# A minibinder for the helical face of a YbaB/EbfC protein

A methionine sits at the centre of this site, ringed by leucines, an alanine and a second methionine, with charged side chains farther out. It belongs to the target, a YbaB/EbfC family DNA-binding protein from Mycetocola.

Target sequence: MIQDPDEVLAGIDEDVRRAERRMAAQAQLVETMGQLRGIATDRGRDITVEVDTSGAITNLKLTDRATALGGTKLAPEILRVVADARGNLQEQMLASAQELLGEDDPALGALRAEVEDHRERQERAAGFHGEGLRVDGPRLGGPRPGGPRLGDPR

Starting binder: MSSSSNLSLFLRMLPKLLKQEMKEEISEMKSKGAQLAFVELFVKSSGKEVRKKDPSISDEEFEEFKEEMEEIEEELFELIKEIYRKR

Modelled complex:
């Protein structure tokens, strides 16, 4: 292969400029994905929850009617709406990933499968009885240990 | 518990999006050396950007993200080397 030094230098300079623009775009992608929020309400519109990408509850609204239920009845309903808000955010993340990757990208398939697996686990817990609601009440879920040895969440 | 958190999904989703970004840029570059350097820099900067966006990420969660990005880095290094080897 014959290399003209001027052509090599011009190619490198162009590659450097594109790389710099792509690095700036990386920051924007991280910011955009991290700004997504999930929101949910119960059927009676008595409970509204908003969560961020860390899973933290960033807003909780209750009507006076909801508060009249008493804590024993209200707490499980709040937990259900929190789970719904987190699921809605996961769907928004998938929608954003689909927009960026394209419908047929294999990575999107893997991400969809993970979200569906979370949903199936949640449905099994809810379908048997409500005892699974005590795993991680209103607090942010704790960090996971790294790696594949993750046991079931409490 | 933490296995179903939105943060966990975010941290697993982001490497896949970033991998696609790198593949697209690599396809437009003309130099093996530049492609390898770009991938290395992009992977290293991704950790900085993620930690900037969410400083509350635990060290363990961050290490999992870094490990996945390093696996992607190795995969792309081999892809680049294979492209140039057949010539």
């Amino acid at each position: 292969m014959i290399q003209d030094p001027d052509e090599v230098l011009a190619g490198i300079d162009e590659d450097v400029r594109r790389a710099e623009r792509r690095m700036a775009a990386q920051a924007q992608l991280v910011e955009t994905m991290g700004q997504l929020r999930g929101i949910a309400t119960d059927r009676g519109r008595d409970i509204t929850v908003e969560v961020d990408t860390s899973g933290a509850i960033t807003n909780l609204k209750l009507t006076d009617r909801a508060t009249a239920l008493g804590g024993t009845k209200l707490a499980p309903e709040i937990l259900r709406v929190v789970a719904d808000a987190r699921g809605n955010l996961q769907e928004q993340m998938l929608a954003s990933a689909q927009e960026l990757l394209g419908e047929d990208d294999p990575a999107l398939g893997a991400l969809r499968a993970e979200v569906e697996d979370h949903r199936e686990r949640q449905e099994r817990a809810a379908g048997f009885h409500g005892e699974g609601l005590r795993v991680d009440g209103p607090r942010l879920g704790g960090p996971r240990p790294g790696g594949p040895r993750l046991g079931d969440p409490r | 518990m933490s296995s179903s958190s939105n943060l966990s999904l975010f941290l697993r989703m982001l490497p896949k999006l970033l991998k696609q970004e790198m593949k697209e840029e690599i396809s437009e570059m003309k130099s093996k050396g530049a492609q390898l350097a770009f991938v290395e820099l992009f992977v290293k900067s991704s950790g900085k950007e993620v930690r900037k966006k969410d400083p509350s990420i635990s060290d363990e969660e961050f290490e999992e993200f870094k490990e996945e990005m390093e696996e992607i880095e190795e995969e792309l290094f081999e892809l680049i080397k294979e492209i140039y080897r057949k010539r």

All structures and binding effects here are computed, so however reasonable they look, they remain unmeasured predictions. Each variant is built on the best design so far, the current lead, and compared with it. Numbered positions always refer to the binder.

## The central patch and its edges

The binder's first helix lies across the target's central methionine, M93. The first variant swaps M to L at position 1, M to F at position 13 and E to K at position 25. Binder M1 has no stable contact, M13 rests on the target's M33, M93, A97 and L111, and E25 forms salt bridges with the target's R18 and R22.

The variant scores far below the starting design, with no reliable pose. A rigid ring may crowd the central patch, and lysine would face two like charges, but their effects cannot be separated.

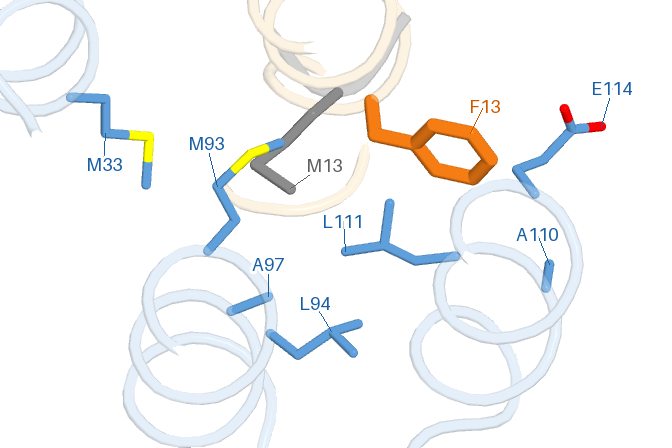
M to F at position 13 near target M33, M93, A97 and L111, with the old side chain gray, the new one orange and target residues blue. Here and below, any dashes link polar atoms that lie close in one sampled model; the text counts only contacts that most of the models share.

The next variant swaps S to E at position 5, which has no consistent partner, and L to I at position 17, which lies against the target's M33, A97, L100 and L101.

It scores above the starting design and becomes the current lead. Binder I17 keeps the last three contacts, while E5 grazes the target's Q90, H118 and Q122. Isoleucine preserves the nonpolar fit and glutamate reaches a polar rim, so either could contribute.

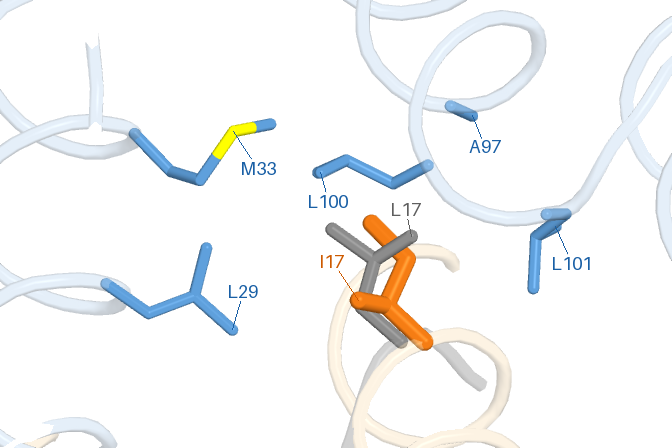
L to I at position 17, beside target M33, A97, L100 and L101.

## The second helix and the central patch

On the second helix, a variant swaps A to R at position 34 and S to D at position 46. The alanine sits against the target's D15, and the serine just brushes the target's Q26.

This pair scores far below the current lead and yields no dependable complex. Arginine may be too large here, and the target's own arginines nearby could repel it, though the aspartate may also be responsible.

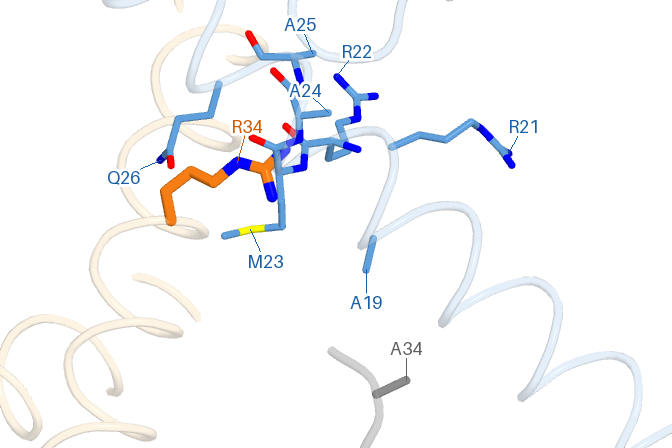
A to R at position 34, laid onto the earlier pose near target A19, R21, R22 and M23.

Another variant combines M to Y at position 13, E to Q at position 28 and E to L at position 49. Binder M13 fills the central patch, E28 pairs with the target's R18, and E49 lies on the target's A27 and V30.

It too scores far below the current lead, without a trustworthy pose. Glutamine cannot keep the salt bridge, and tyrosine brings bulk and a hydroxyl into nonpolar surroundings. Both rings at position 13 now accompany a steep drop, although neither comes alone.

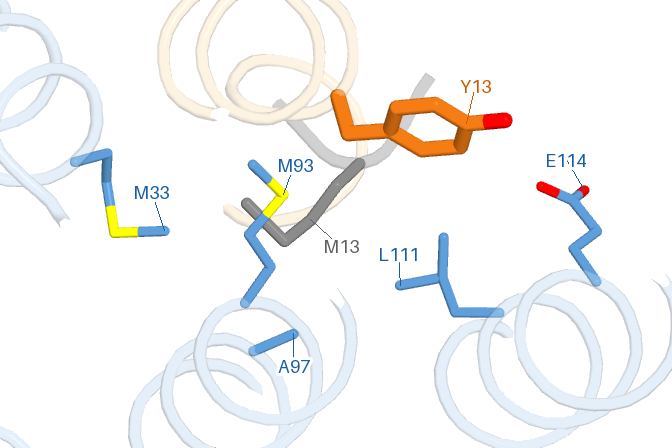
M to Y at position 13, laid onto the earlier pose among target M33, M93, A97 and L111.

## Around the start of the first helix

Next come L to F at position 7, L to F at position 9 and E to Q at position 49. Binder L7 makes a backbone hydrogen bond with the target's T53, L9 touches the target's Q90, M93 and V115, and E49 meets the target's A27 and V30.

The variant scores about level with the current lead, which stays. Binder F7 adds packing on the target's T53 and S54, F9 also reaches the target's L111 and E114, and Q49 keeps the old contacts. Binder F10, I17 and K53 each lose some packing, so gains and losses may cancel.

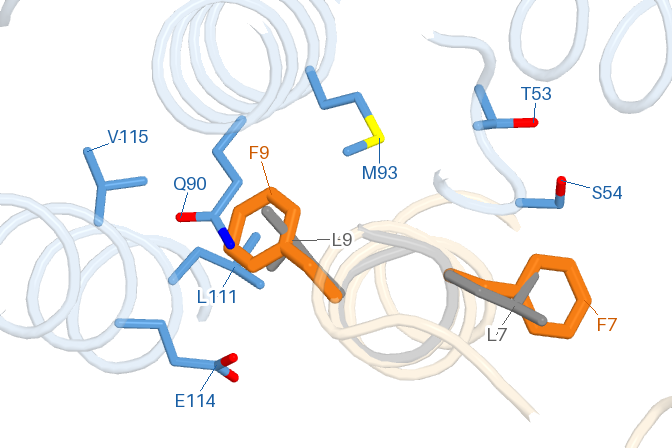
L to F at positions 9 and 7, with target T53, S54, Q90, M93, L111 and V115.

A single swap follows, N to E at position 6. The asparagine nestles against the target's G55, R86 and L89 and hydrogen-bonds to the backbone of R86.

The result scores below the current lead. Glutamate gains a salt bridge with the target's R86 but gives up the backbone bond and the L89 contact, and binder M13 slips off the target's M33 and A97. The short amide, which can donate a hydrogen bond, probably seats the helix better.

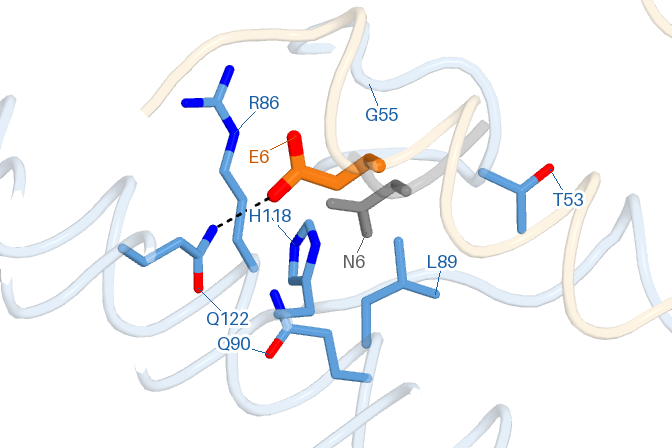
N to E at position 6, near target G55, R86 and L89.

The swap of L to F at position 9 now comes alone, replacing the leucine that lies on the target's Q90, M93 and V115.

This variant scores above the current lead and takes its place. The ring keeps those contacts and adds the target's L94, L111 and E114, while binder E5 gains a salt bridge with the target's R121. Phenylalanine seems to fill nonpolar space that leucine leaves open.

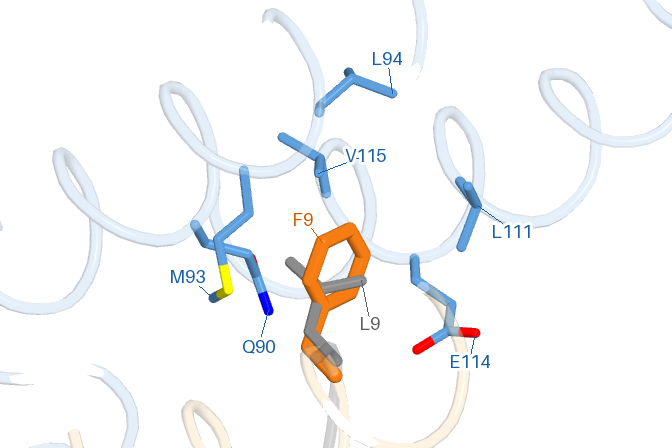
L to F at position 9, among target Q90, M93, L94, L111, E114 and V115.

With F9 in place, the next variant swaps L to F at position 7. The leucine bonds to the target's T53 through its backbone and touches the target's S54.

It scores below the current lead. The ring adds packing on T53, but binder S3 loses the target's G55. This polar loop may offer little to a large ring, which could explain why the earlier variant with both phenylalanines only breaks even.

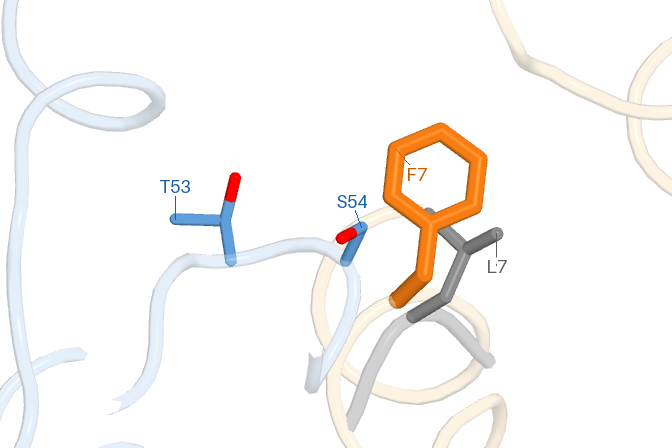
L to F at position 7, beside target T53 and S54.

## Along the target's first helix

One variant pairs F to Y at position 38 with E to N at position 49. The phenylalanine rests on the target's A19 and R22, and the glutamate on the target's A27 and V30.

The pair scores far below the current lead, and the binder shifts. Binder Y38 additionally touches the target's M23, N49 keeps only V30, and E5 loses its bonds to the target's H118 and R121. The added hydroxyl could displace the helix, or asparagine, a poor helix former, could unsettle it.

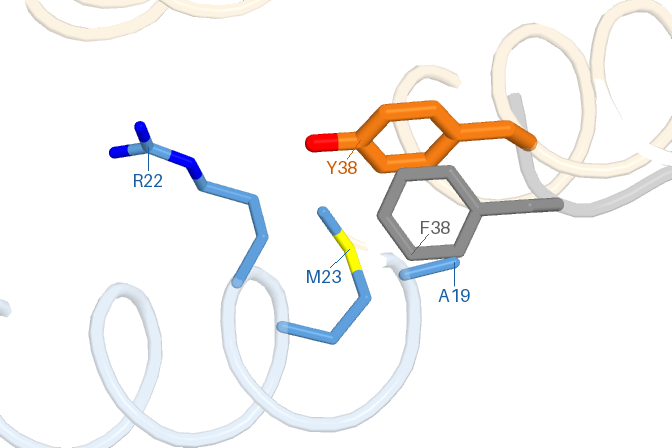
F to Y at position 38, against target A19, R22 and M23.

The following swap is L to N at position 18, where the leucine makes only glancing contact with the target's Q26 and L29.

Alone, it scores far below the current lead and leaves no credible pose. Such light contacts do not explain the drop. The leucine may support the binder's own fold, which a polar side chain could disrupt.

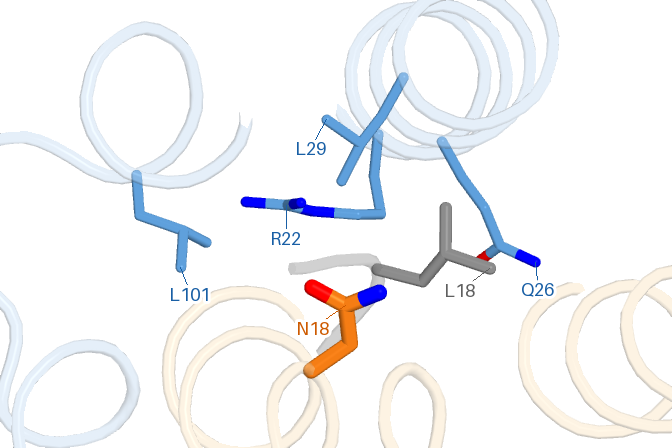
L to N at position 18, near target R22, Q26, L29 and L101.

## The charged rim and the target's loop

At the rim, a variant swaps E to R at position 5. The glutamate hydrogen-bonds to the target's H118 and forms a salt bridge with its R121.

The reversal scores far below the current lead. Arginine merely leans on H118, and binder M1, S3 and N6 lose contacts with the target's R86 or G55. Repulsion from R121 probably loosens this end of the helix.

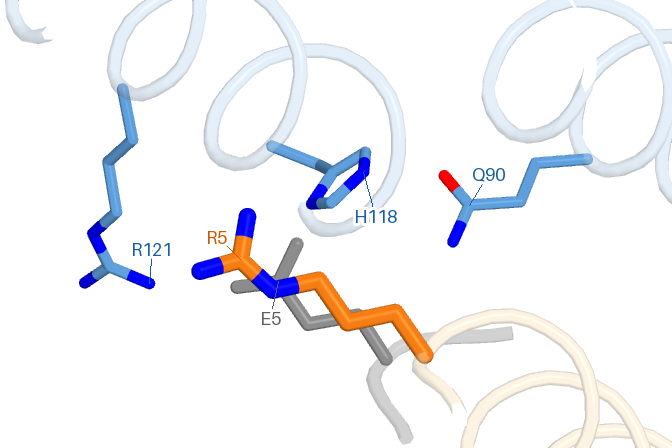
E to R at position 5, facing target Q90, H118 and R121.

In a binder loop, the next swap is D to Y at position 54. The aspartate hardly reaches the target's S54.

This variant scores above the current lead and replaces it. Tyrosine lies against the target's T53 and S54 and hydrogen-bonds to T53, although binder M1 loses its backbone bond to the target's R86. The longer side chain likely spans a gap, offering both a flat surface and a polar group.

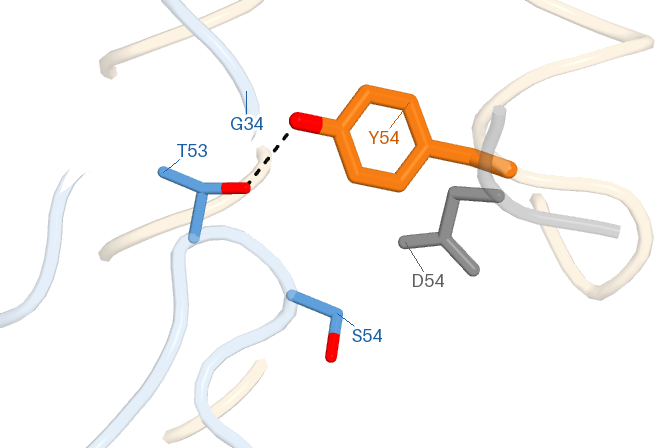
D to Y at position 54, near target G34, T53 and S54.

## From the centre outward

Back in the centre, a variant swaps M to S at position 13, where methionine touches the target's M33, M93, A97 and L111.

It scores below the current lead. Serine retains only L111 and presumably leaves a gap. Taken with the aromatic variants, this suggests that the patch suits a long, flexible, nonpolar side chain.

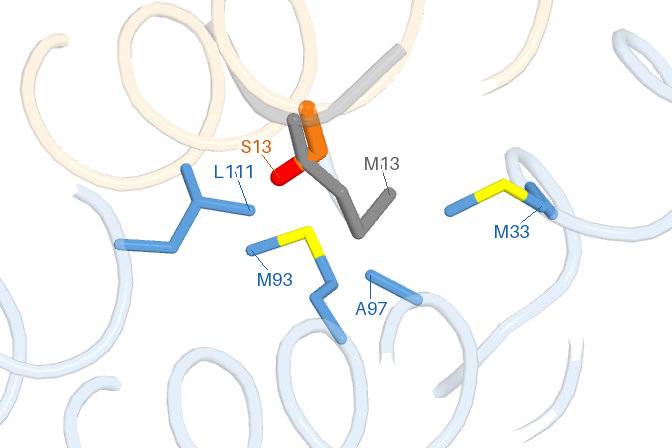
M to S at position 13, among target M33, M93, A97 and L111.

The next variant swaps S to A at position 3, S to R at position 8 and E to A at position 49. Binder S3 skims the target's S54, S8 has no lasting partner, and E49 lies on the target's A27 and V30.

Together they score above the current lead, and all three carry forward. Binder A3 meets the target's G55, A49 keeps V30, and R8 still has no stable contact. Binder M1 settles onto the target's R86 and Q90, while E5 loses its bond to H118. The alanines may steady their helices, but no swap can be singled out.

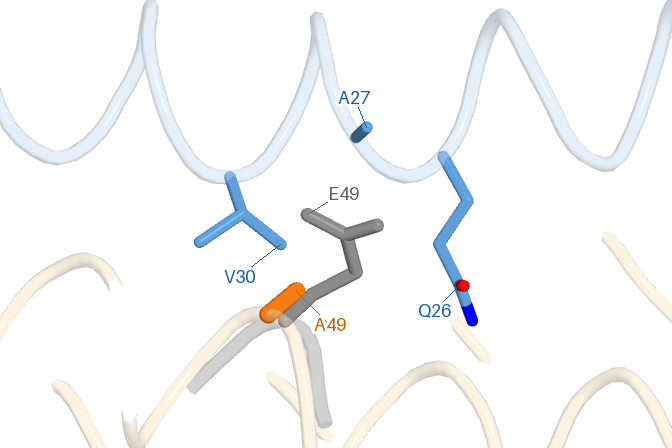
E to A at position 49, near target Q26, A27 and V30.

A further variant swaps S to N at position 45, where serine hydrogen-bonds to the target's Q26.

It scores roughly even with the current lead and is not kept. Asparagine trades that bond for packing on the target's M23, apparently an equal exchange.

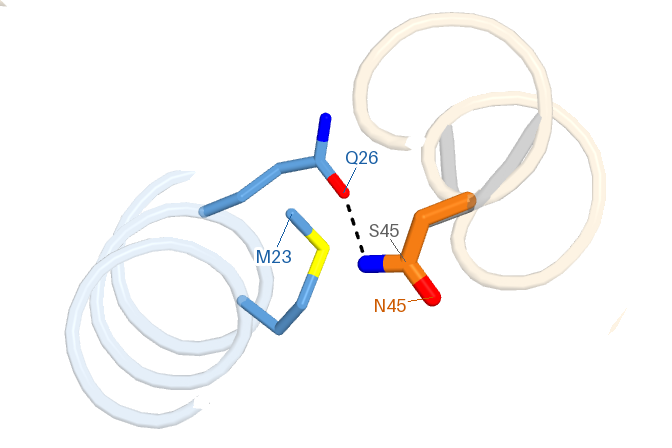
S to N at position 45, beside target M23 and Q26.

## The whole interface

The best design carries A3, E5, R8, F9, I17, A49 and Y54. It scores far above the start, with a confidently predicted interface.

Final binder: MSASENLRFFLRMLPKILKQEMKEEISEMKSKGAQLAFVELFVKSSGKAVRKKYPSISDEEFEEFKEEMEEIEEELFELIKEIYRKR

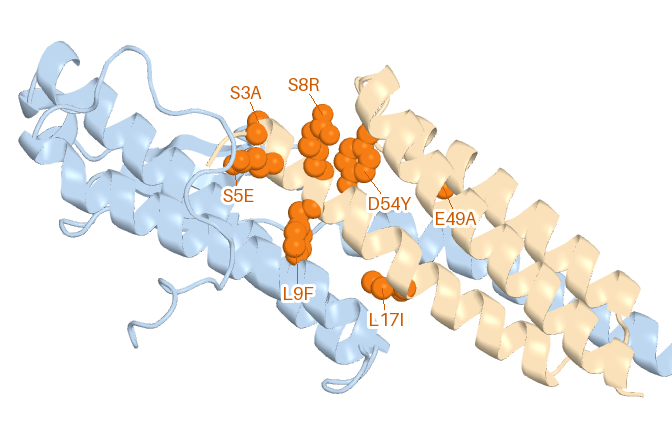
The final complex, with the target pale blue, the binder pale orange and side chains that differ from the start as orange spheres.

The predictions favor a nonpolar stripe over the target's M33, M93 and L111, with phenylalanine at position 9 and methionine at 13, flanked by binder F10 and I17. Around it they favor glutamate at position 5 facing the target's R121, asparagine at 6 for the backbone of the target's R86, and tyrosine at 54 on the target's loop. The modelled interface also retains binder E21, E25 and E28 against the target's R18 and R22, with binder F38 and F42 along the same target helix. Position 49 accepts a small side chain, and 45 tolerates serine or asparagine.

The predictions disfavor arginine at position 5, glutamate at 6, phenylalanine at 7, serine at 13 and asparagine at 18. Rings at position 13, lysine at 25, arginine at 34 and tyrosine at 38 also warrant caution, although each appears only alongside other swaps.